# Shaping a helical minibinder against surfactant protein B

The target is surfactant protein B from Strongyloidea, and the sequence used here may be a single domain of the protein.

Target sequence: MIDCCVVEVILNDVRGDFHYNFSHVTPNQLLAKLYYECDQNLAGPANEECHHIAKDNLMLIYTDLQAGKGAYFICQQLNLC

Starting design, a minibinder of 92 residues: QDAIPDIIPKYVKLLSSPNATPEEKKRLVRQMNVDVVRQAKQEARQRFQQRRRQQQQQQDYDEEQEELERELQRAAKAALRQAKAATEAALA

Backbone model:
Amino acid sequence: MIDCCVVEVILNDVRGDFHYNFSHVTPNQLLAKLYYECDQNLAGPANEECHHIAKDNLMLIYTDLQAGKGAYFICQQLNLC
Amino acid sequence: QDAIPDIIPKYVKLLSSPNATPEEKKRLVRQMNVDVVRQAKQEARQRFQQRRRQQQQQQDYDEEQEELERELQRAAKAALRQAKAATEAALA
């Protein structure tokens, strides 16, 4: 299980990449950015797990980001904290 | 708690073991990433406090919290990228 503090870093990068505004972001654009941040920051099995979490929970992450939720809140909803 | 230059070599040695199973490698990479992020944030908080004392400036509380969050994020990313490079070398 990948840990909350690591996923939080990924989510905060994604939030910054979209300038904290997700009103014009599609789920596919979000998934691509999540994969990119996983790839840039993690290697091996950690990156594989990062991709799985992003894909399996895409719509939960998307809905929370559009609602303005922060990275820690999202990690809690993913049961990573 | 060890500094990041001490954390990474400890895990690289374990990852390089010929007896490490794929599951053990997965657990070790996860543990290394957690340790470096936590340590990087701790060190960044200490550096932030030192800069505030040296600057002798009045800043709004909200502006200081935003600056701190950016510093923590930057430090964590740098630490993860160091760990990523070490993981790639060890698993090659």

The site spans two stretches of the target. One runs from the loop residues M1, I2 and D3 into a helix carrying C5, V6, V9, N12 and D13. The other includes the helical residues D39, Q40 and N41, a loop at L42 and A43, and the helical residues P45, A46 and E49.

All structures and effects on binding described here are computed, and none has been tested in an experiment. Each candidate is made from the working design, meaning the best design so far, and is compared with it. The starting design has no reliably modeled position on the target.

## Binder helix 2 and the start of the target chain

The first candidate, R27Q, leaves predicted binding essentially unchanged. It replaces a positive side chain on binder helix 2 with a neutral, polar one. Neither version can be placed reliably on the target, so there are no contacts to compare, and the starting design stays.

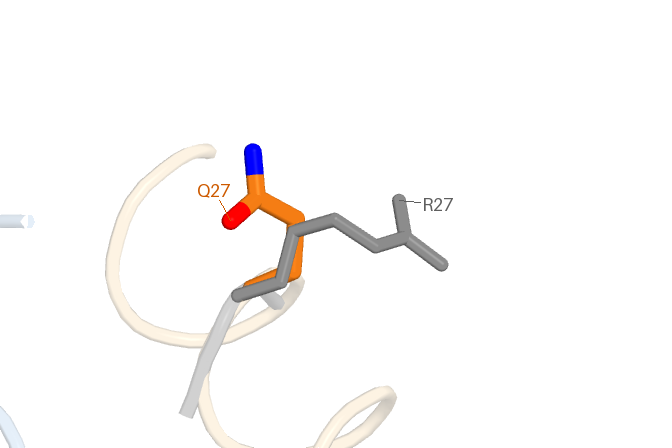
R27Q is shown with the old side chain in gray and the new one in orange; target residues are blue in close-ups, but none is near enough to appear here. Each close-up shows one of several predicted models, with close polar atoms joined by dashes; the text counts only contacts that most of the models share.

V34Q, on the same helix, also makes no appreciable difference to computed binding. Exchanging a branched hydrophobic side chain for a longer amide leaves the binder's placement just as uncertain, and the change is not kept.

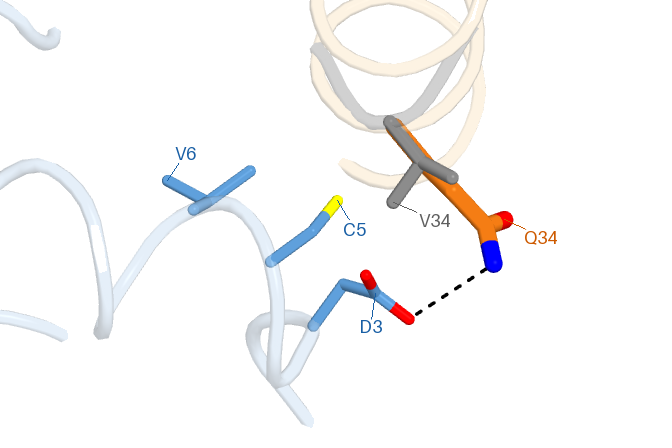
V34Q is shown beside target D3, C5 and V6.

Q1N+R27Q+V34G+R51N is predicted to strengthen binding and becomes the working design. The binder now takes a defined position, in which its G34 lightly brushes target D3, C5 and V6. Binder N1, in a loop, and Q27 and N51, on helix 2, make no consistent contact with the target.

Glycine has no side chain and may let the helix approach more closely than valine or glutamine does. That is only an inference, since the candidate also removes two positive charges and V34G is never tried alone.

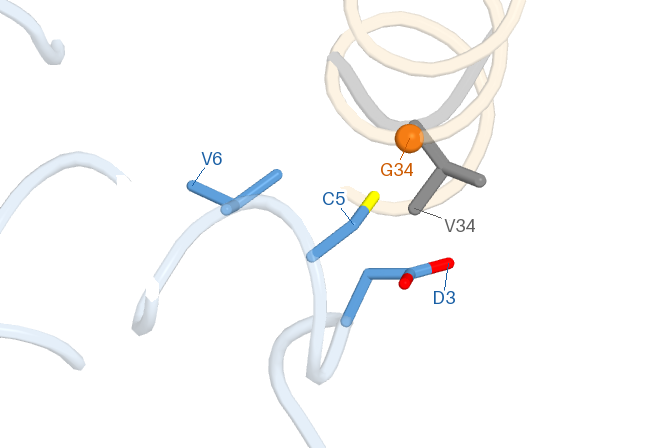
V34G is shown with target D3, C5 and V6.

## Binder helix 3 along target V9, D13 and N41

K25Y+Q73E+L80T+R81S is computed to be strongly unfavorable, and the binder no longer has a dependable placement. In the working design, K25 on helix 2 only grazes target P45, while the helix 3 residues do more. Binder Q73 rests against target V9 and hydrogen bonds to its backbone and to D13. Binder L80 packs against target V6, V9 and N41, and binder R81 hydrogen bonds to target N41 and the backbone of Q40.

Glutamate would bring a negative charge near target D13, threonine offers less hydrophobic surface than leucine, and serine lacks arginine's reach. Any of these could contribute.

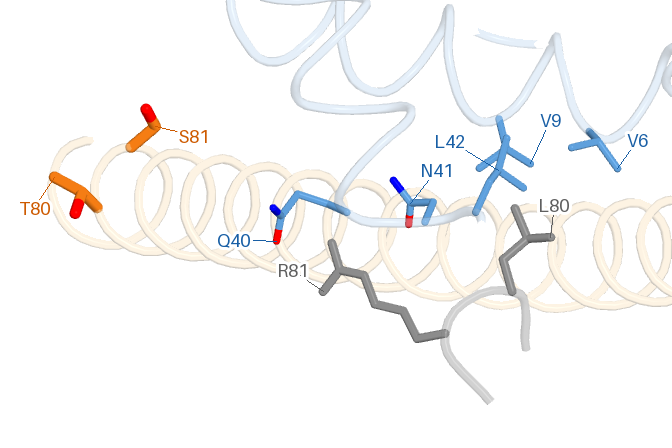
L80T and R81S are shown with target V6, V9, Q40, N41 and L42, with the candidate overlaid on the earlier design's pose.

The single change K77A is predicted to weaken binding. Binder K77 lies against target D13 and forms a salt bridge with it, an attraction between opposite charges. Alanine has neither the charge nor the length for this, and the modeled placement becomes uncertain. The lysine therefore appears to help anchor helix 3.

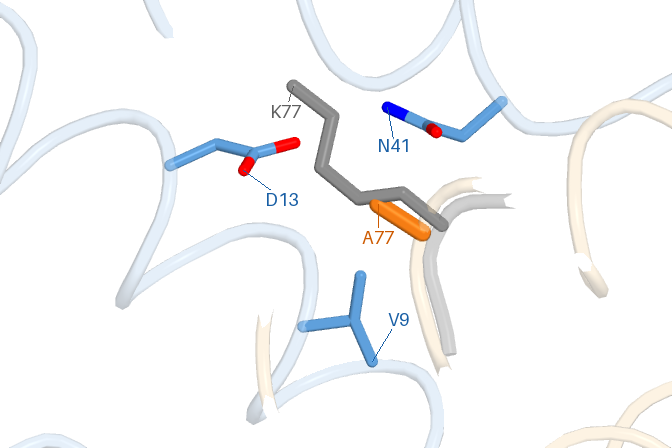
K77A is shown with target V9, D13 and N41.

Q73K is computed to be unfavorable, again leaving no reliable arrangement of the complex. Another lysine near the acidic target D13 might look attractive, but the glutamine it replaces bonds to both D13 and the backbone of V9. The geometry of that amide probably matters more here than added positive charge.

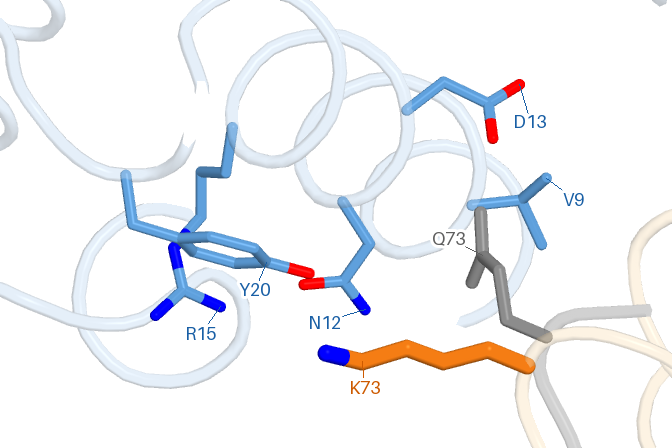
Q73K is shown among target V9, N12, D13, R15 and Y20.

## Binder helix 2 between target D3 and E49

With R30M+N33Y+K77N+T87H, predicted binding weakens sharply and the binder's position is unresolved. Before the changes, binder R30 lies against target M1 and forms a salt bridge with E49, while binder N33 skims target V6, L42 and A46. On helix 3, K77 pairs with target D13 and T87 sits against target A43.

The candidate removes the positive partner from both salt bridges and adds bulky rings at positions 33 and 87. Losing K77 is a plausible part of the cost, given K77A, but the effects cannot be separated.

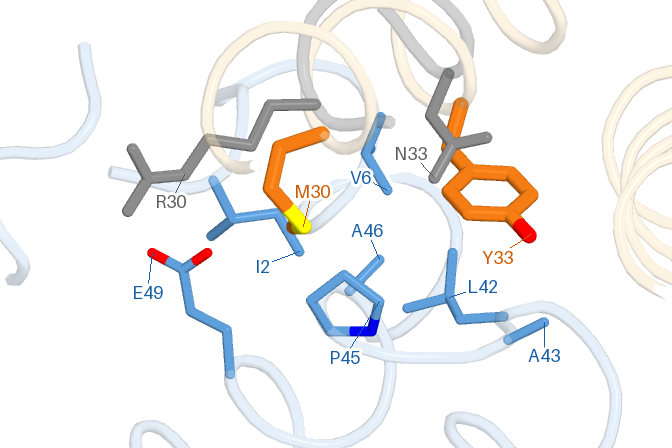
R30M and N33Y are overlaid on the earlier design's pose, near target I2, V6, L42, A43, P45, A46 and E49.

R30F+R38K+K41F+R52E is computed to be favorable, and all four changes are carried forward. Binder F30 gives up the salt bridge to target E49 but spreads its ring across M1, I2, P45, A46 and E49, touching both stretches of the site. Binder K38 keeps the salt bridge that arginine makes with target D3 and also leans on C5.

At binder position 41, a faint contact with target E8 gives way to faint contacts with C5 and V9, while position 52 has no lasting contact either way. On helix 3, A76 now meets target V9. The broader packing of F30 is an appealing explanation, although this candidate does not isolate it.

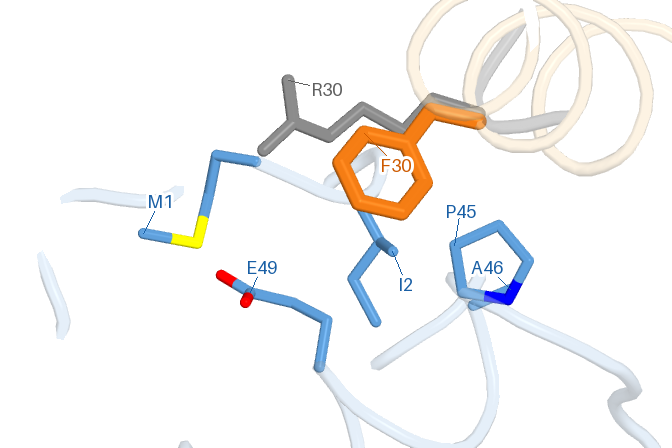
R30F is shown with target M1, I2, P45, A46 and E49.

G34T is computed to be roughly neutral, so glycine stays. Threonine packs against target D3, which glycine only brushes, but binder K38 loses its salt bridge to D3 and binder L80 loses its packing with target V6. The gain and losses may cancel, which shows why a new contact should be judged together with its effects elsewhere.

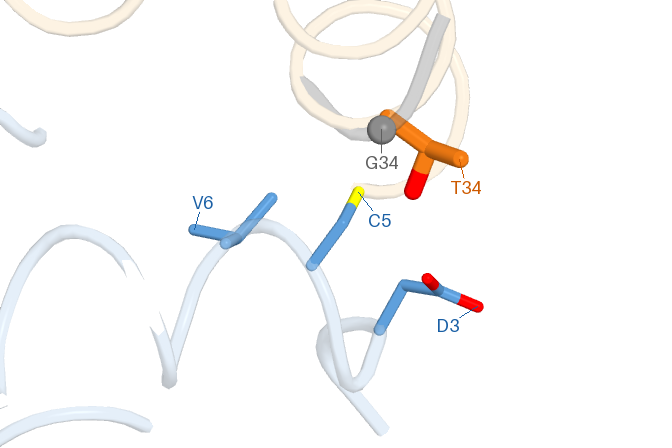
G34T is shown next to target D3, C5 and V6.

Restoring arginine with K38R is predicted to strengthen binding, and the working design takes it up. Both side chains form a salt bridge with target D3, and arginine actually gives up the packing against C5, so the contacts alone do not explain the gain. Its flat guanidinium group may pair better with the carboxylate. A favorable group of changes can evidently include one that is worth reversing.

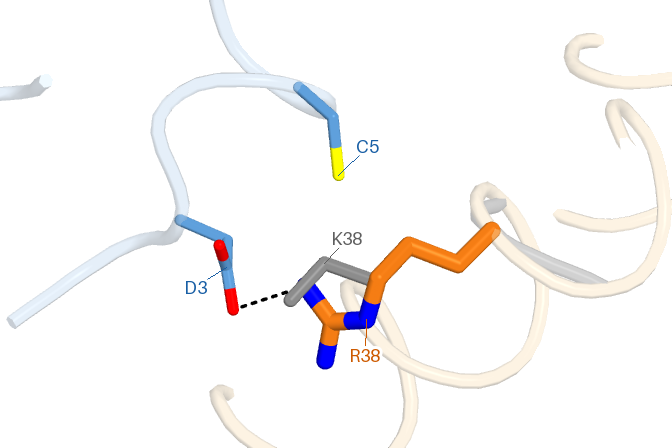
K38R is shown with target D3 and C5.

## The binding face shared by helices 2 and 3

Q73H+K77Y+L80F+E88V is predicted to weaken binding greatly, leaving no trustworthy placement. It alters a whole stripe of binder helix 3: Q73 against target V9, N12 and D13, K77 against target D13, L80 against target V6, V9 and N41, and E88 against target A43. Tyrosine cannot preserve the salt bridge, and the new rings may fit poorly where flexible side chains lie in the working design.

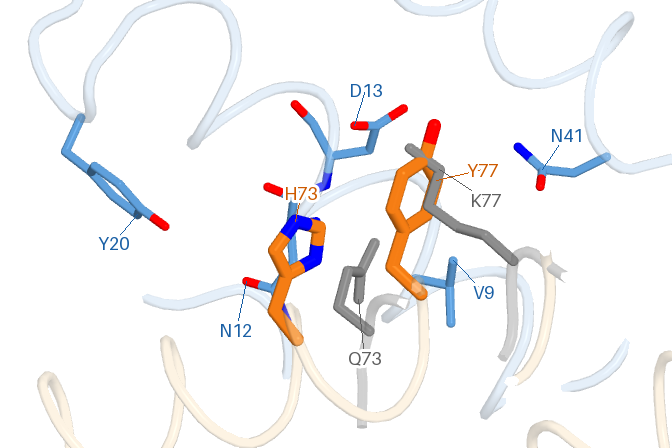
K77Y and Q73H are shown with target V9, N12, D13, Y20 and N41.

F30Y+F41I+R81K+E88D comes out as strongly unfavorable in the computation. Binder Y30 touches the same target residues as phenylalanine, but I41 loses the light contact with target C5 and V9. Binder K81 only grazes target Q40 and N41, where arginine hydrogen bonds to N41, and the shorter D88 scarcely reaches target A43.

Packing also disappears between binder Q73 and target N12, binder A76 and target V9, and binder L80 and target N41. Each substitution keeps a broadly similar chemistry, yet together they seem to loosen helix 3.

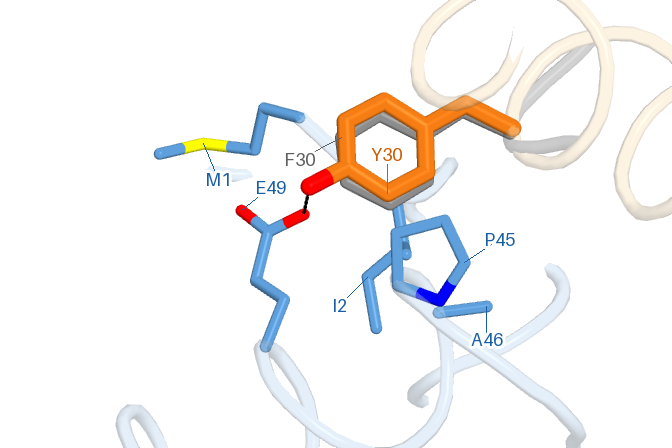
F30Y is shown against target M1, I2, P45, A46 and E49.

For D2S+F30L+F41Q+Q73N, the prediction is much weaker binding. Binder L30 retains target M1, I2 and A46 but misses P45 and E49, which the larger ring covers. Binder N73, one carbon shorter than glutamine, still lies against target V9 but loses its hydrogen bonds and its packing with N12.

Binder position 41 remains marginal, loop position 2 makes no steady contact, and L80 gains a contact with target L42. Reduced reach at positions 30 and 73 is the likeliest reading, with the share of each unknown.

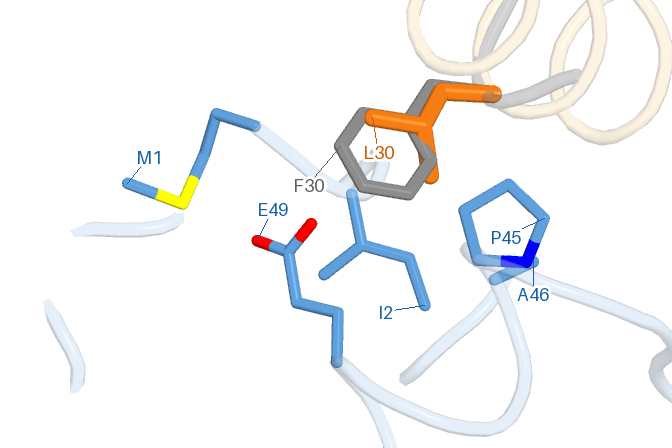
F30L is shown with target M1, I2, P45, A46 and E49.

K84L, on helix 3, is computed to be highly unfavorable. The lysine stretches along target Q40, N41, L42 and A43 and hydrogen bonds to the backbones of D39 and L42. Leucine keeps only the packing against N41 and L42, since its side chain cannot donate a hydrogen bond.

The losses spread: binder V37 leaves target V9, binder L80 leaves target V6, and binder R81 no longer bonds to target N41. K84 appears to hold the binder in register, probably by offering its charged tip to backbone carbonyls where a target helix ends.

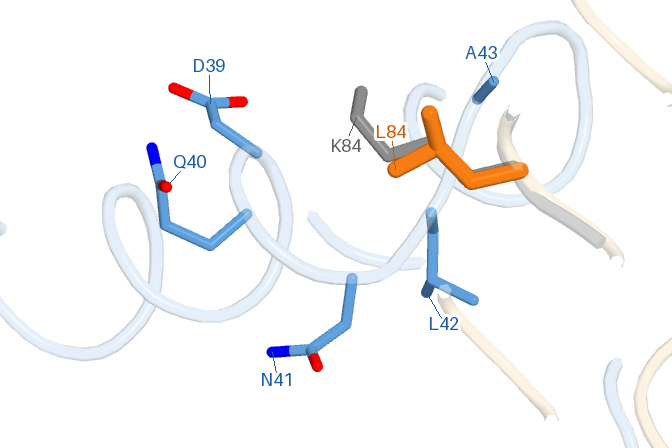
K84L is shown with target D39, Q40, N41, L42 and A43.

V29I+F41L+A76N+R81Y brings a large drop in predicted binding, and the complex cannot be modeled with confidence. In the working design, V29 sits against target P45, F41 brushes target C5 and V9, A76 meets target V9, and R81 bonds to target N41. Asparagine may be too large and polar for alanine's place, and tyrosine may not reproduce arginine's hydrogen bond. Neither idea is tested separately.

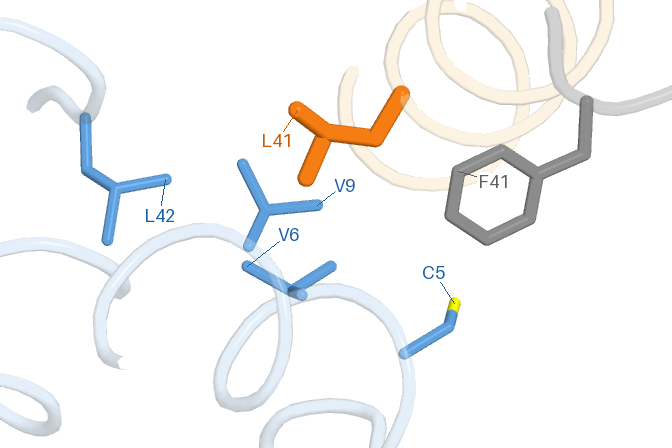
F41L is shown near target C5, V6, V9 and L42, with the candidate superimposed on the earlier design's pose.

F30R+G34V+R53Q+Q73N is predicted to weaken binding. Binder R30 leaves target I2, P45, A46 and E49, lying instead along M1 and D3, with a hydrogen bond to the M1 backbone and a salt bridge to D3. Binder V34 presses against target D3 and C5, while binder R38 loses its own bridge to D3. As with G34T, a branched residue at 34 accompanies the loss of that bridge, although competition from R30 could also be responsible.

Binder N73 again loses glutamine's hydrogen bonds and only skims target V9, N12 and D13. Position 53 makes no consistent contact, and new packing of binder R81 against target N41 apparently does not compensate.

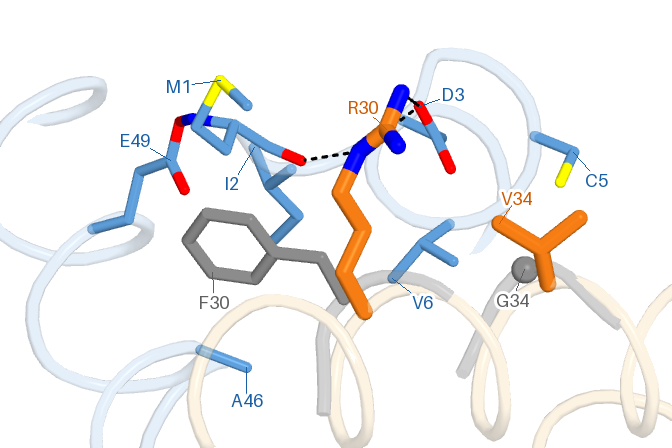
F30R and G34V are shown with target M1, I2, D3, C5, V6, A46 and E49.

## Binder helix 3 and the loop leading into it

K84H is computed to be strongly unfavorable, with no settled position for the binder. Histidine can form hydrogen bonds, but it is shorter and stiffer than lysine and mostly uncharged at neutral pH. Together with K84L, this suggests that reaching the backbones of target D39 and L42 takes a long, flexible donor, probably helped by a positive charge.

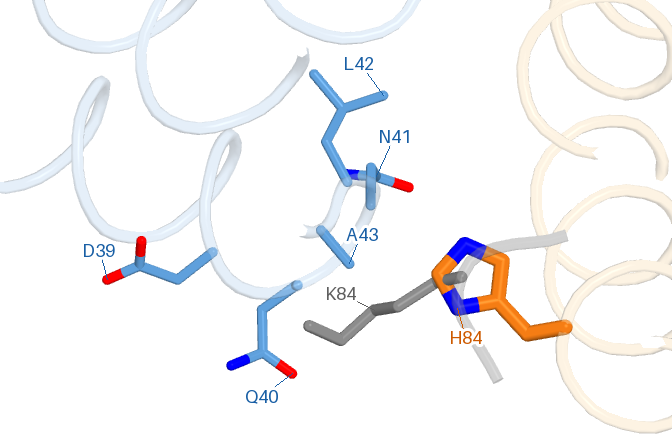
K84H is shown beside target D39, Q40, N41, L42 and A43.

Q58G is predicted to strengthen binding substantially and joins the working design. Position 58 lies in the binder loop between helices 2 and 3, and neither residue touches the target consistently, so direct contacts do not account for the result. Glycine allows backbone angles that other residues disfavor, and it may help the two helices settle into a suitable arrangement.

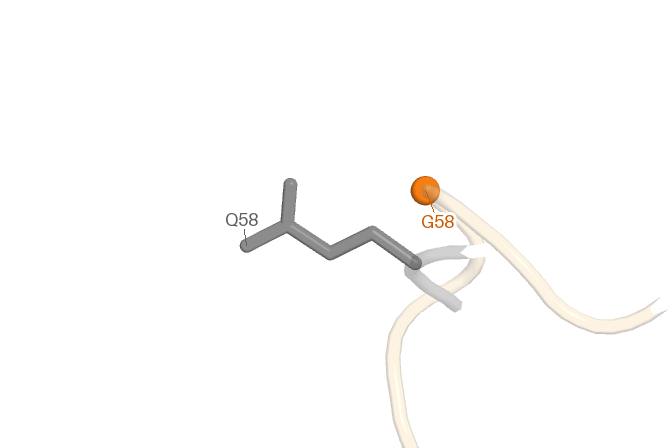
Q58G is shown with no target residue near enough to be drawn.

F41L+Q73T+K77H+E88Y is computed to be unfavorable. Binder L41 loses the slight contacts of phenylalanine, and T73 merely grazes target D13 in place of glutamine's hydrogen bonds and packing. Binder H77 still lies against D13, but a hydrogen bond replaces the salt bridge. Binder Y88 keeps the contact with target A43, while K84 loses its bond to the backbone of target L42. The thinning of polar contacts along helix 3 plausibly explains the decline.

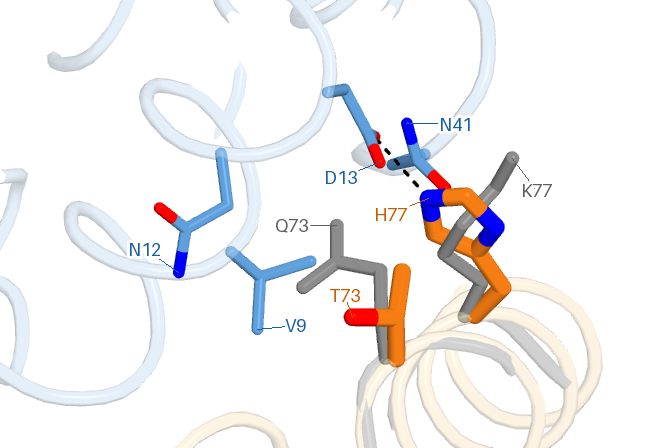
K77H and Q73T are shown with target V9, N12, D13 and N41.

## The interface as a whole

The best design overall is the one produced by Q58G, which differs from the start by Q1N+R27Q+R30F+V34G+K41F+R51N+R52E+Q58G. It is predicted to bind far more strongly than the starting design, and its interface is modeled with confidence.

Final sequence: NDAIPDIIPKYVKLLSSPNATPEEKKQLVFQMNGDVVRQAFQEARQRFQQNERQQQQGQDYDEEQEELERELQRAAKAALRQAKAATEAALA

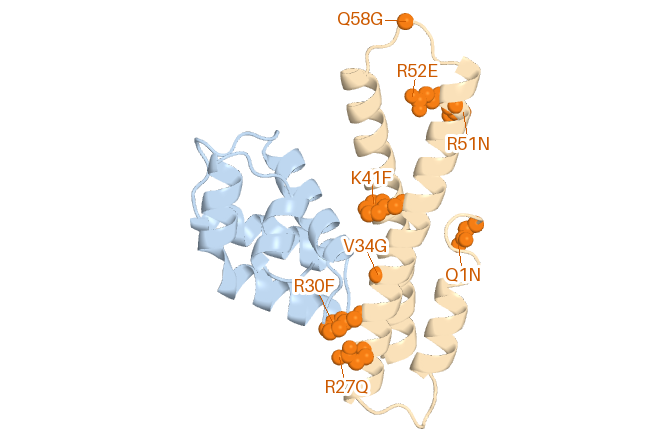
The whole final complex is shown with the target in pale blue, the binder in pale orange and the side chains that differ from the start as orange spheres.

On binder helix 3, the predictions favor keeping polar side chains with the reach to meet their partners. Single changes support glutamine at 73 for target V9 and D13, lysine at 77 for target D13, and above all lysine at 84 for the backbones of target D39 and L42. Binder A76 and L80 cover the target's V6 and V9 patch, R81 bonds to target N41, and T87 and E88 meet target A43, though these positions are changed only in groups.

On binder helix 2, the predictions favor arginine over lysine at 38, opposite target D3. With less certainty, they favor phenylalanine at 30, spanning target M1, I2, A46 and E49, and glycine at 34, where threonine is tolerated. Binder K26 and V37 add packing against target P45 and C5, respectively. Away from the contacts, glycine is favored at loop position 58.

The predictions argue against shortening the side chains at 73, 77 and 84, replacing the amide at 73 with lysine, or trading the backbone hydrogen bonds of K84 for hydrophobic packing alone.